The starting design was a nanobody (VHH) modelled against a restriction endonuclease type IV Mrr domain-containing protein from Enterococcus, where it sat across a helix and the neighbouring strand and loops. All structures and binding effects described here were computed, and none was measured.

Target sequence: MNELLTENEVVEIMMSYLNSQGYTIERYATTTQTGIDIEAFKNGNKICIEAKGATSSMKDSARYGKPFNDNQVKNHIGKAVVAALKVLNQECKDTISAIALPNNATHKKQINEIQTPLKQLGIKVFLVSKDNVLDYF

Starting nanobody: EVQLLESGGGEVQPGGSLRLSCAASGFTISEYMMHWYRQAPGKQREWVSTIIRIGSTFYAESVKGRFTISRDNAKNTLYLQMSSLRAEDTAVYYCARTDFERKKPLVWGQGTLVTVKP

Here is the predicted structure of the unmutated complex.
């Protein structure tokens, strides 16, 4: 049974996953101008993660508790890809640029449509469930 | 004032059990990610377990299946139930809260000592 994760919940699960992988979380924030949600380090290796949710985290949103539709997911992935590309442009060569998405059919289908170029650029993708993180590609 | 106070540490035989408590004041425990860390003598502090706001729990591989993190929101208290204890679990155990400020580290308690006799 897939749960509808907000972006903040995806961030919290990813931070817990990174701890389990031996990372130290340096920074996390709600996105304002930068587009980076998590910054962490392990043995001098940096990872920057842009996260997207499956539903709104804003309690007064008309869509609170409802899944994002196909067009909304497309826009969110597009923004995440731009943020991930900026990390590759701004950071040193050893920095991992990653996108974390809810593990559901809509997000998975759309990220699969751009998998090959993301892999060639070295942008990692994680798929996130309530209790699990899949290192997808 | 934000405070975290650990208790429940002590000496235990290998294979034994202990429950650690962390009483929180100055904030509502269910509104934050909460953690247990430990530090063995001469070693760096290491992550043990996390409970996130929606209640999902995560564990270091070395403790998975033996330790359980939980919280009692009515008592504003975090717990670590430890079972099947081993000598390598000997450490000072710290309760910690994630700070939502971007540059702030974790907020820490003062620690409680757990000694598993050799």
């Amino acid at each position: 049974m897939n749960e509808l994760l907000t972006e903040n919940e995806v961030v919290e699960i990813m931070m817990s996953y990174l701890n389990s992988q031996g990372y130290t979380i340096e920074r996390y924030a709600t996105t304002t101008q930068t587009g980076i949600d998590i910054e962490a380090f392990k043995n001098g290796n940096k990872i920057c993660i842009e996260a997207k949710g499956a539903t709104s985290s804003m309690k007064d949103s008309a869509r609170y508790g409802k899944p994002f539709n196909d067009n909304q997911v497309k826009n969110h992935i597009g923004k995440a890809v731009v943020a991930a590309l900026k990390v590759l442009n701004q950071e040193c060569k050893d920095t991992i640029s990653a996108i974390a998405l809810p593990n559901n059919a809509t997000h998975k289908k759309q990220i699969n449509e751009i998998q090959t170029p993301l892999k060639q650029l070295g942008i990692k993708v994680f798929l996130v469930s309530k209790d699990n993180v899949l290192d997808y590609f | 004032e934000v405070q975290l106070l650990e208790s429940g540490g002590g000496e235990v035989q290998p294979g034994g059990s202990l429950r650690l408590s962390c009483a929180a004041s100055g904030f509502t425990i269910s509104e934050y990610m909460m953690h247990w860390y430990r530090q063995a003598p001469g070693k760096q502090r290491e992550w043990v377990s996390t409970i996130i706001r929606i209640g999902s729990t995560f564990y270091a591989e070395s403790v998975k299946g033996r330790f359980t993190i939980s919280r009692d929101n009515a008592k504003n208290t975090l717990y670590l139930q430890m079972s099947s204890l081993r000598a390598e679990d000997t450490a000072v155990y710290y309760c910690a809260r994630t700070d939502f400020e971007r540059k702030k580290p974790l907020v820490w308690g003062q620690g409680t000592l757990v000694t598993v006799k050799p």

Numbering is sequential along each chain and follows no antibody scheme. In the binder's CDR2, Ile52, Arg53 and Phe58 lay along the target helix around Glu12, Ile13 and Ser16, while Ile54 and Ser56 reached the target loop carrying Lys130. Met33 of CDR1 rested on target Glu12 and Met15, and framework Trp47 covered target Asn19 and Ser20. Thr98, Asp99 and Phe100 of CDR3 gathered at Tyr28 on the target strand.

Each variant made one change to the binder's parent sequence, meaning the best design up to that point.

## Ser56 to Tyr

Changing Ser56 to Tyr in CDR2 ranked lower than the starting design. The serine had touched target Lys130 and hydrogen bonded to its backbone and to Asp131. The variant could not be placed confidently, but tyrosine probably holds its hydroxyl too far out to make the same bonds.

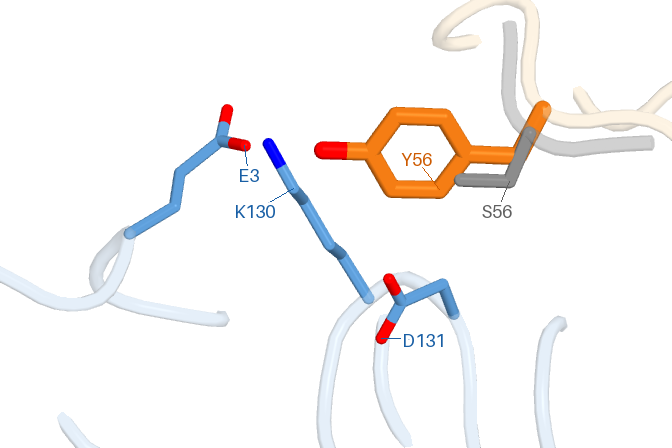
Ser56 to Tyr, with the old side chain in gray, the new one in orange, and target Glu3, Lys130 and Asp131 in blue. Here and below, any dashes link polar atoms that lie close in one sampled model; the discussion ignores those that don't recur across predictions.

## Phe58 to Val

Phe58 to Val, also in CDR2, was predicted to be very harmful. The ring had lain against Ile13 and Ser16 of the target helix, and no reliable pose emerged without it. Valine is hydrophobic too, but may be too short to cover that surface.

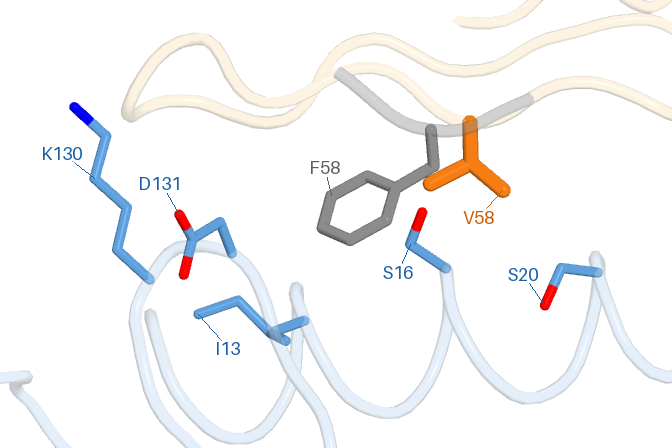
Phe58 to Val, with target Ile13, Ser16, Ser20, Lys130 and Asp131.

## Asp99 to Gly

The CDR3 change Asp99 to Gly came out far behind in the prediction. Asp99 had made a backbone hydrogen bond to target Tyr28, whereas the variant's placement was uncertain. Glycine can form the same bond, so the cost may have come from making the loop more flexible.

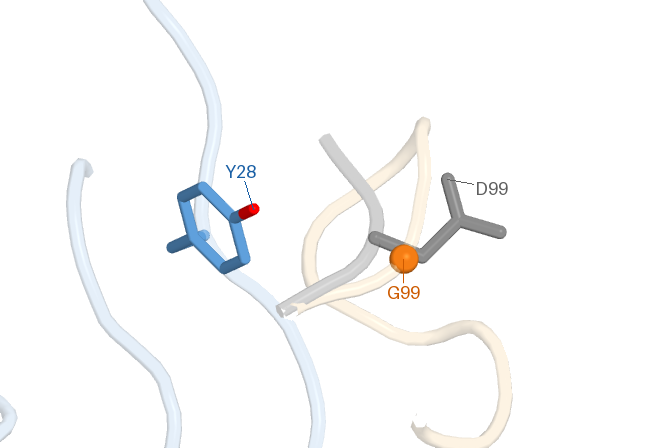
Asp99 to Gly near target Tyr28, with the variant laid onto the earlier pose.

## Arg102 to Thr

With Arg102 changed to Thr in CDR3, the design ranked higher and became the parent sequence. The arginine had only grazed target Glu26 and Arg27, and the threonine made no consistent contact. Removing a positive charge near target Arg27 may have helped, though the contacts alone did not explain the gain.

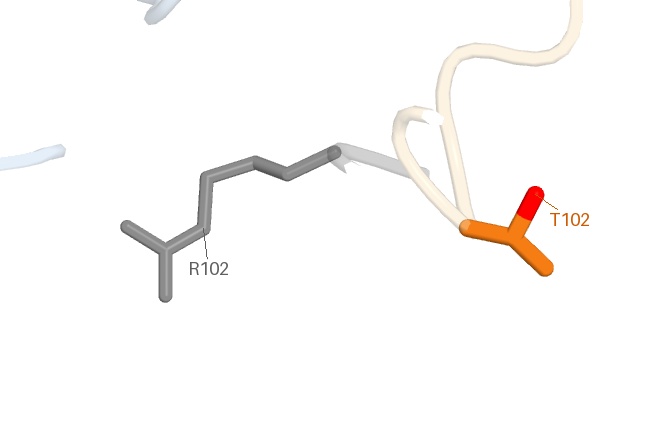
Arg102 to Thr, with the old binder laid onto the new pose and no target residue close enough to draw.

## Ser56 to Gly

Ser56 to Gly ranked far lower than the new parent sequence. The CDR2 serine had been hydrogen bonded to target Asp131 and the Lys130 backbone, and the glycine variant had no dependable pose. Losing the hydroxyl probably loosened the hold on this target loop.

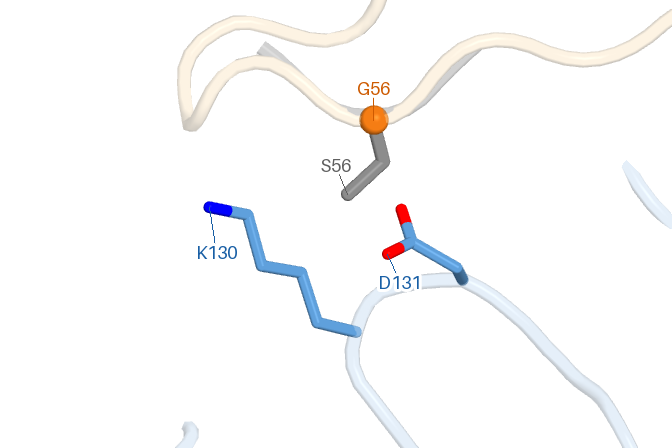
Ser56 to Gly beside target Lys130 and Asp131, with the variant laid onto the earlier pose.

## Phe100 to Pro

In CDR3, Phe100 to Pro was predicted to be strongly harmful. Phenylalanine had leaned on target Tyr28, while proline met target Glu12 instead. Binder Thr102 gained a backbone hydrogen bond to target Tyr28, and binder Lys103 settled against target Arg27. Proline's rigid backbone may have forced a less suitable loop shape despite these added contacts.

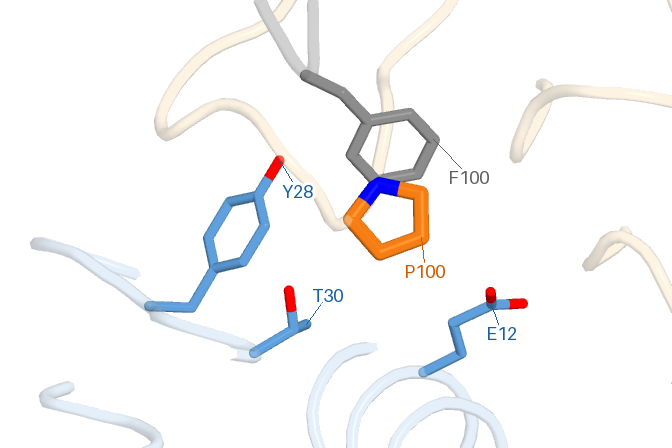
Phe100 to Pro with target Glu12, Tyr28 and Thr30, the old binder laid onto the new pose.

## Arg53 to Trp

Changing Arg53 to Trp left the variant far behind in the prediction. This CDR2 arginine had held target Glu12 through a salt bridge, close packing and a backbone hydrogen bond. With tryptophan, the complex could not be modelled confidently, plausibly because a bulky neutral ring cannot replace the charge pairing.

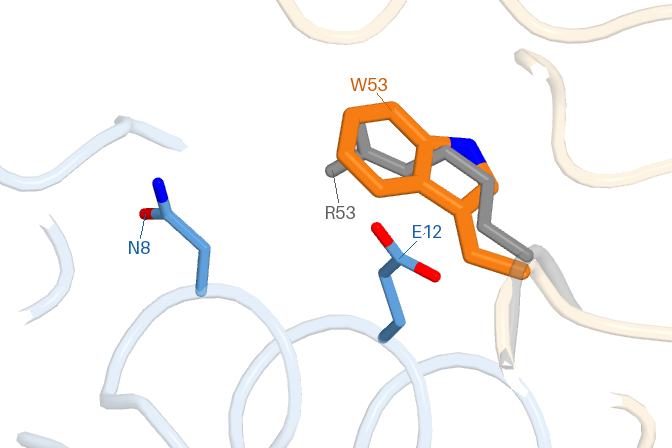
Arg53 to Trp near target Asn8 and Glu12, with the variant laid onto the earlier pose.

## Ile52 to Asn

The variant carrying Ile52 to Asn in CDR2 ranked much lower. Isoleucine had nestled against Glu12 and Ile13 on the target helix, and asparagine left the pose uncertain. The side chains are similar in size, which suggests that this spot needed a nonpolar surface.

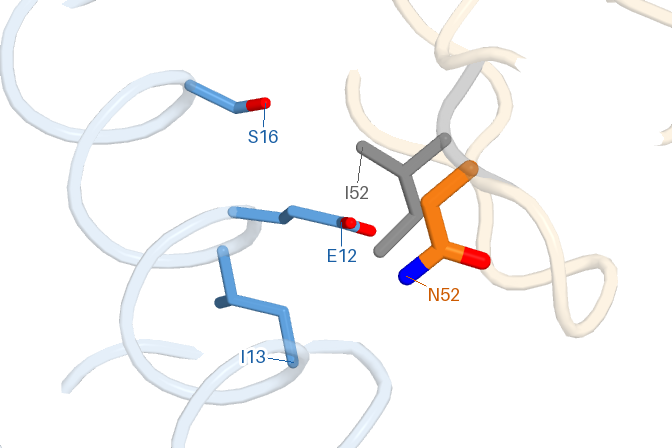
Ile52 to Asn, with target Glu12, Ile13 and Ser16.

## Phe100 to Val

Phe100 to Val came out ahead in the prediction and joined Thr102 in the parent sequence. Where phenylalanine had contacted Tyr28 on the target strand, valine fitted against Asn8, Val11 and Glu12 on the target helix. A compact, branched side chain seems to have let CDR3 sit closely there without the backbone constraint of proline.

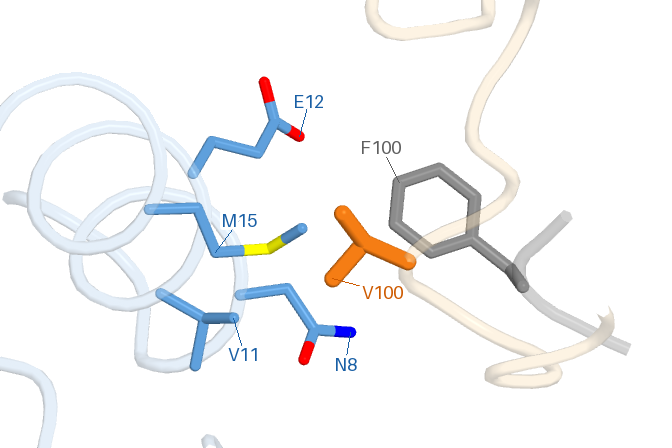
Phe100 to Val with target Asn8, Val11, Glu12 and Met15, the old binder laid onto the new pose.

## Thr98 to Ile

Thr98 to Ile, near the start of CDR3, was predicted to be very harmful. In this parent sequence the threonine only brushed target Met15 and Arg27, yet the variant had no trustworthy placement. Such light contacts did not explain the loss; the small size or hydroxyl of threonine may have supported the loop's shape.

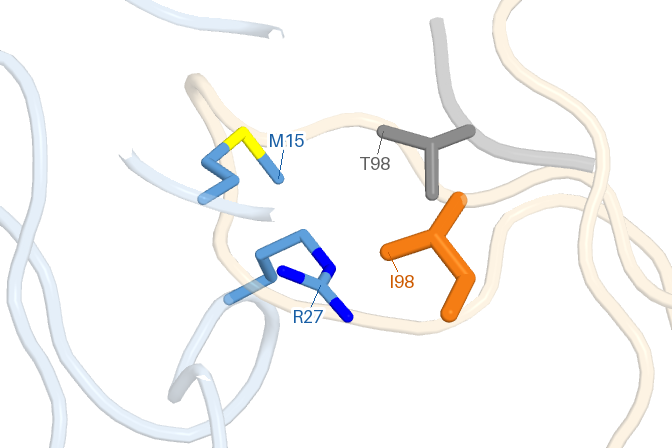
Thr98 to Ile near target Met15 and Arg27, with the variant laid onto the earlier pose.

## Lys103 to Gly

Changing Lys103 to Gly in CDR3 was predicted to be helpful, and it was carried forward with Val100 and Thr102. Lysine had skimmed target Arg27, Ile36 and Asp37, while glycine made only faint contact with target Tyr28. Any benefit was probably indirect, perhaps from a freer backbone or less positive charge near target Arg27.

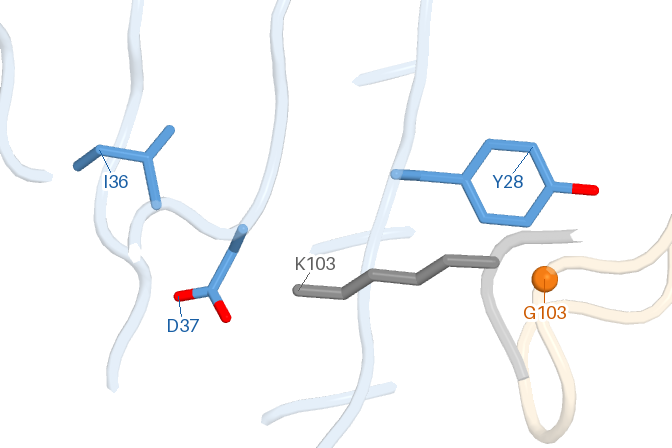
Lys103 to Gly, with target Tyr28, Ile36 and Asp37.

## Val100 to Phe

Val100 to Phe, which restored the original residue, ranked lower than the updated parent sequence. The ring kept valine's contact with target Glu12 but lost those with Asn8 and Val11. This again suggested that valine's shape suited the helix better.

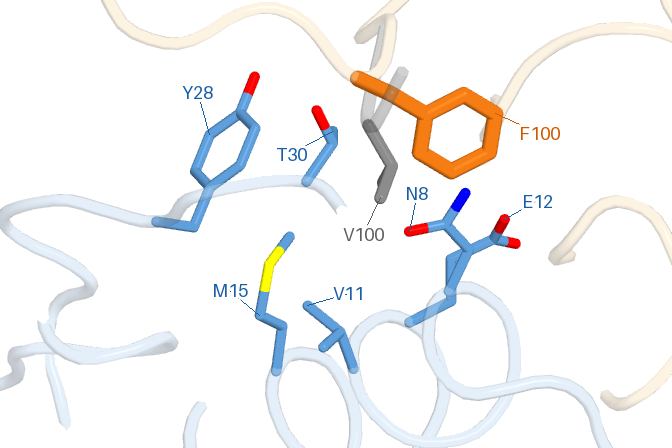
Val100 to Phe, with target Asn8, Val11, Glu12, Met15, Tyr28 and Thr30.

## Ser56 to Gly in a later parent sequence

Repeated with Val100 and Gly103 in place, Ser56 to Gly came out far behind in the prediction. Glycine stayed just within reach of target Lys130 and Asp131 but made none of serine's hydrogen bonds. The altered CDR3 apparently could not compensate for their loss.

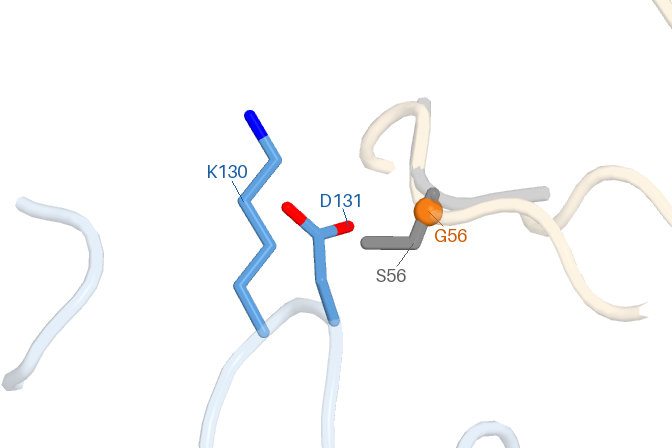
Ser56 to Gly, with target Lys130 and Asp131.

## Ser56 to Pro

Ser56 to Pro was predicted to be harmful. Proline rested against target Lys130, but the hydrogen bonds to that residue and Asp131 disappeared, and binder Phe58 lost its contact with target Ile13. Packing seemed a poor substitute for the hydroxyl, and the ring may also have shifted the neighbouring part of CDR2.

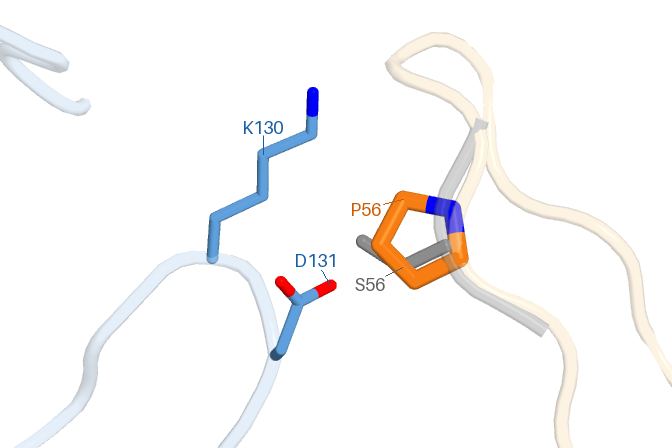
Ser56 to Pro, with target Lys130 and Asp131.

## Val100 to Trp

The change Val100 to Trp ranked lower. Tryptophan spread over target Glu12, Met15, Tyr28 and Thr30, and binder Asp99 gained a backbone hydrogen bond to Tyr28. However, valine's contacts with target Asn8 and Val11 were lost, as was the hydrogen bond from binder Glu101 to Asn8. That end of the helix appears to have mattered more than broader coverage.

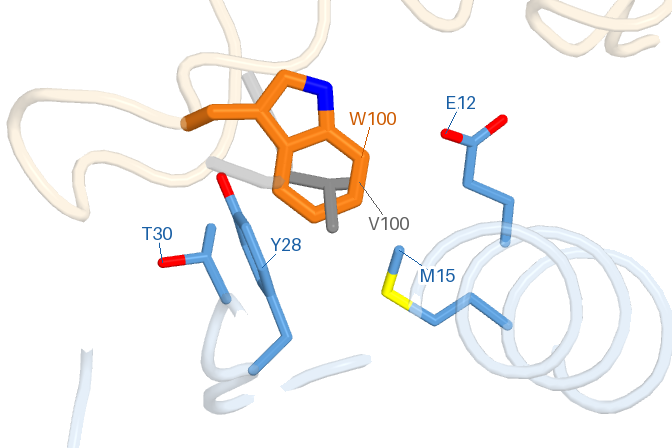
Val100 to Trp with target Glu12, Met15, Tyr28 and Thr30, the old binder laid onto the new pose.

## The final design and what the predictions favored

The best design combined Phe100 to Val, Arg102 to Thr and Lys103 to Gly, all in CDR3. It ranked far higher than the start, and its predicted interface was confident.

Final nanobody: EVQLLESGGGEVQPGGSLRLSCAASGFTISEYMMHWYRQAPGKQREWVSTIIRIGSTFYAESVKGRFTISRDNAKNTLYLQMSSLRAEDTAVYYCARTDVETGKPLVWGQGTLVTVKP

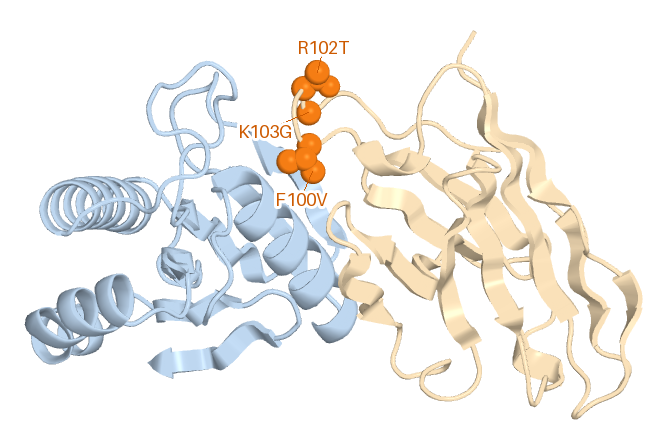
The whole final complex, with the target in pale blue, the binder in pale orange and side chains that differ from the start as orange spheres.

The predictions favored keeping the binder's CDR2 intact: nonpolar Ile52 and aromatic Phe58 on the target helix, positive Arg53 paired with target Glu12, and the small hydroxyl of Ser56 at target Lys130 and Asp131. Binder Met33, Trp47 and Ile54 also lined the interface but were never varied.

In CDR3, they favored threonine at position 98, compact, branched valine at 100 against target Asn8, Val11 and Glu12, and small neutral residues in place of long positive ones at 102 and 103. In that arrangement, binder Glu101 hydrogen bonded to target Asn8, and binder Lys104 made a backbone hydrogen bond to target Tyr28. The predictions argued against aromatic rings or proline at 100, isoleucine at 98, glycine at 99, and giving up the packing, charge pairing or hydrogen bonds of CDR2.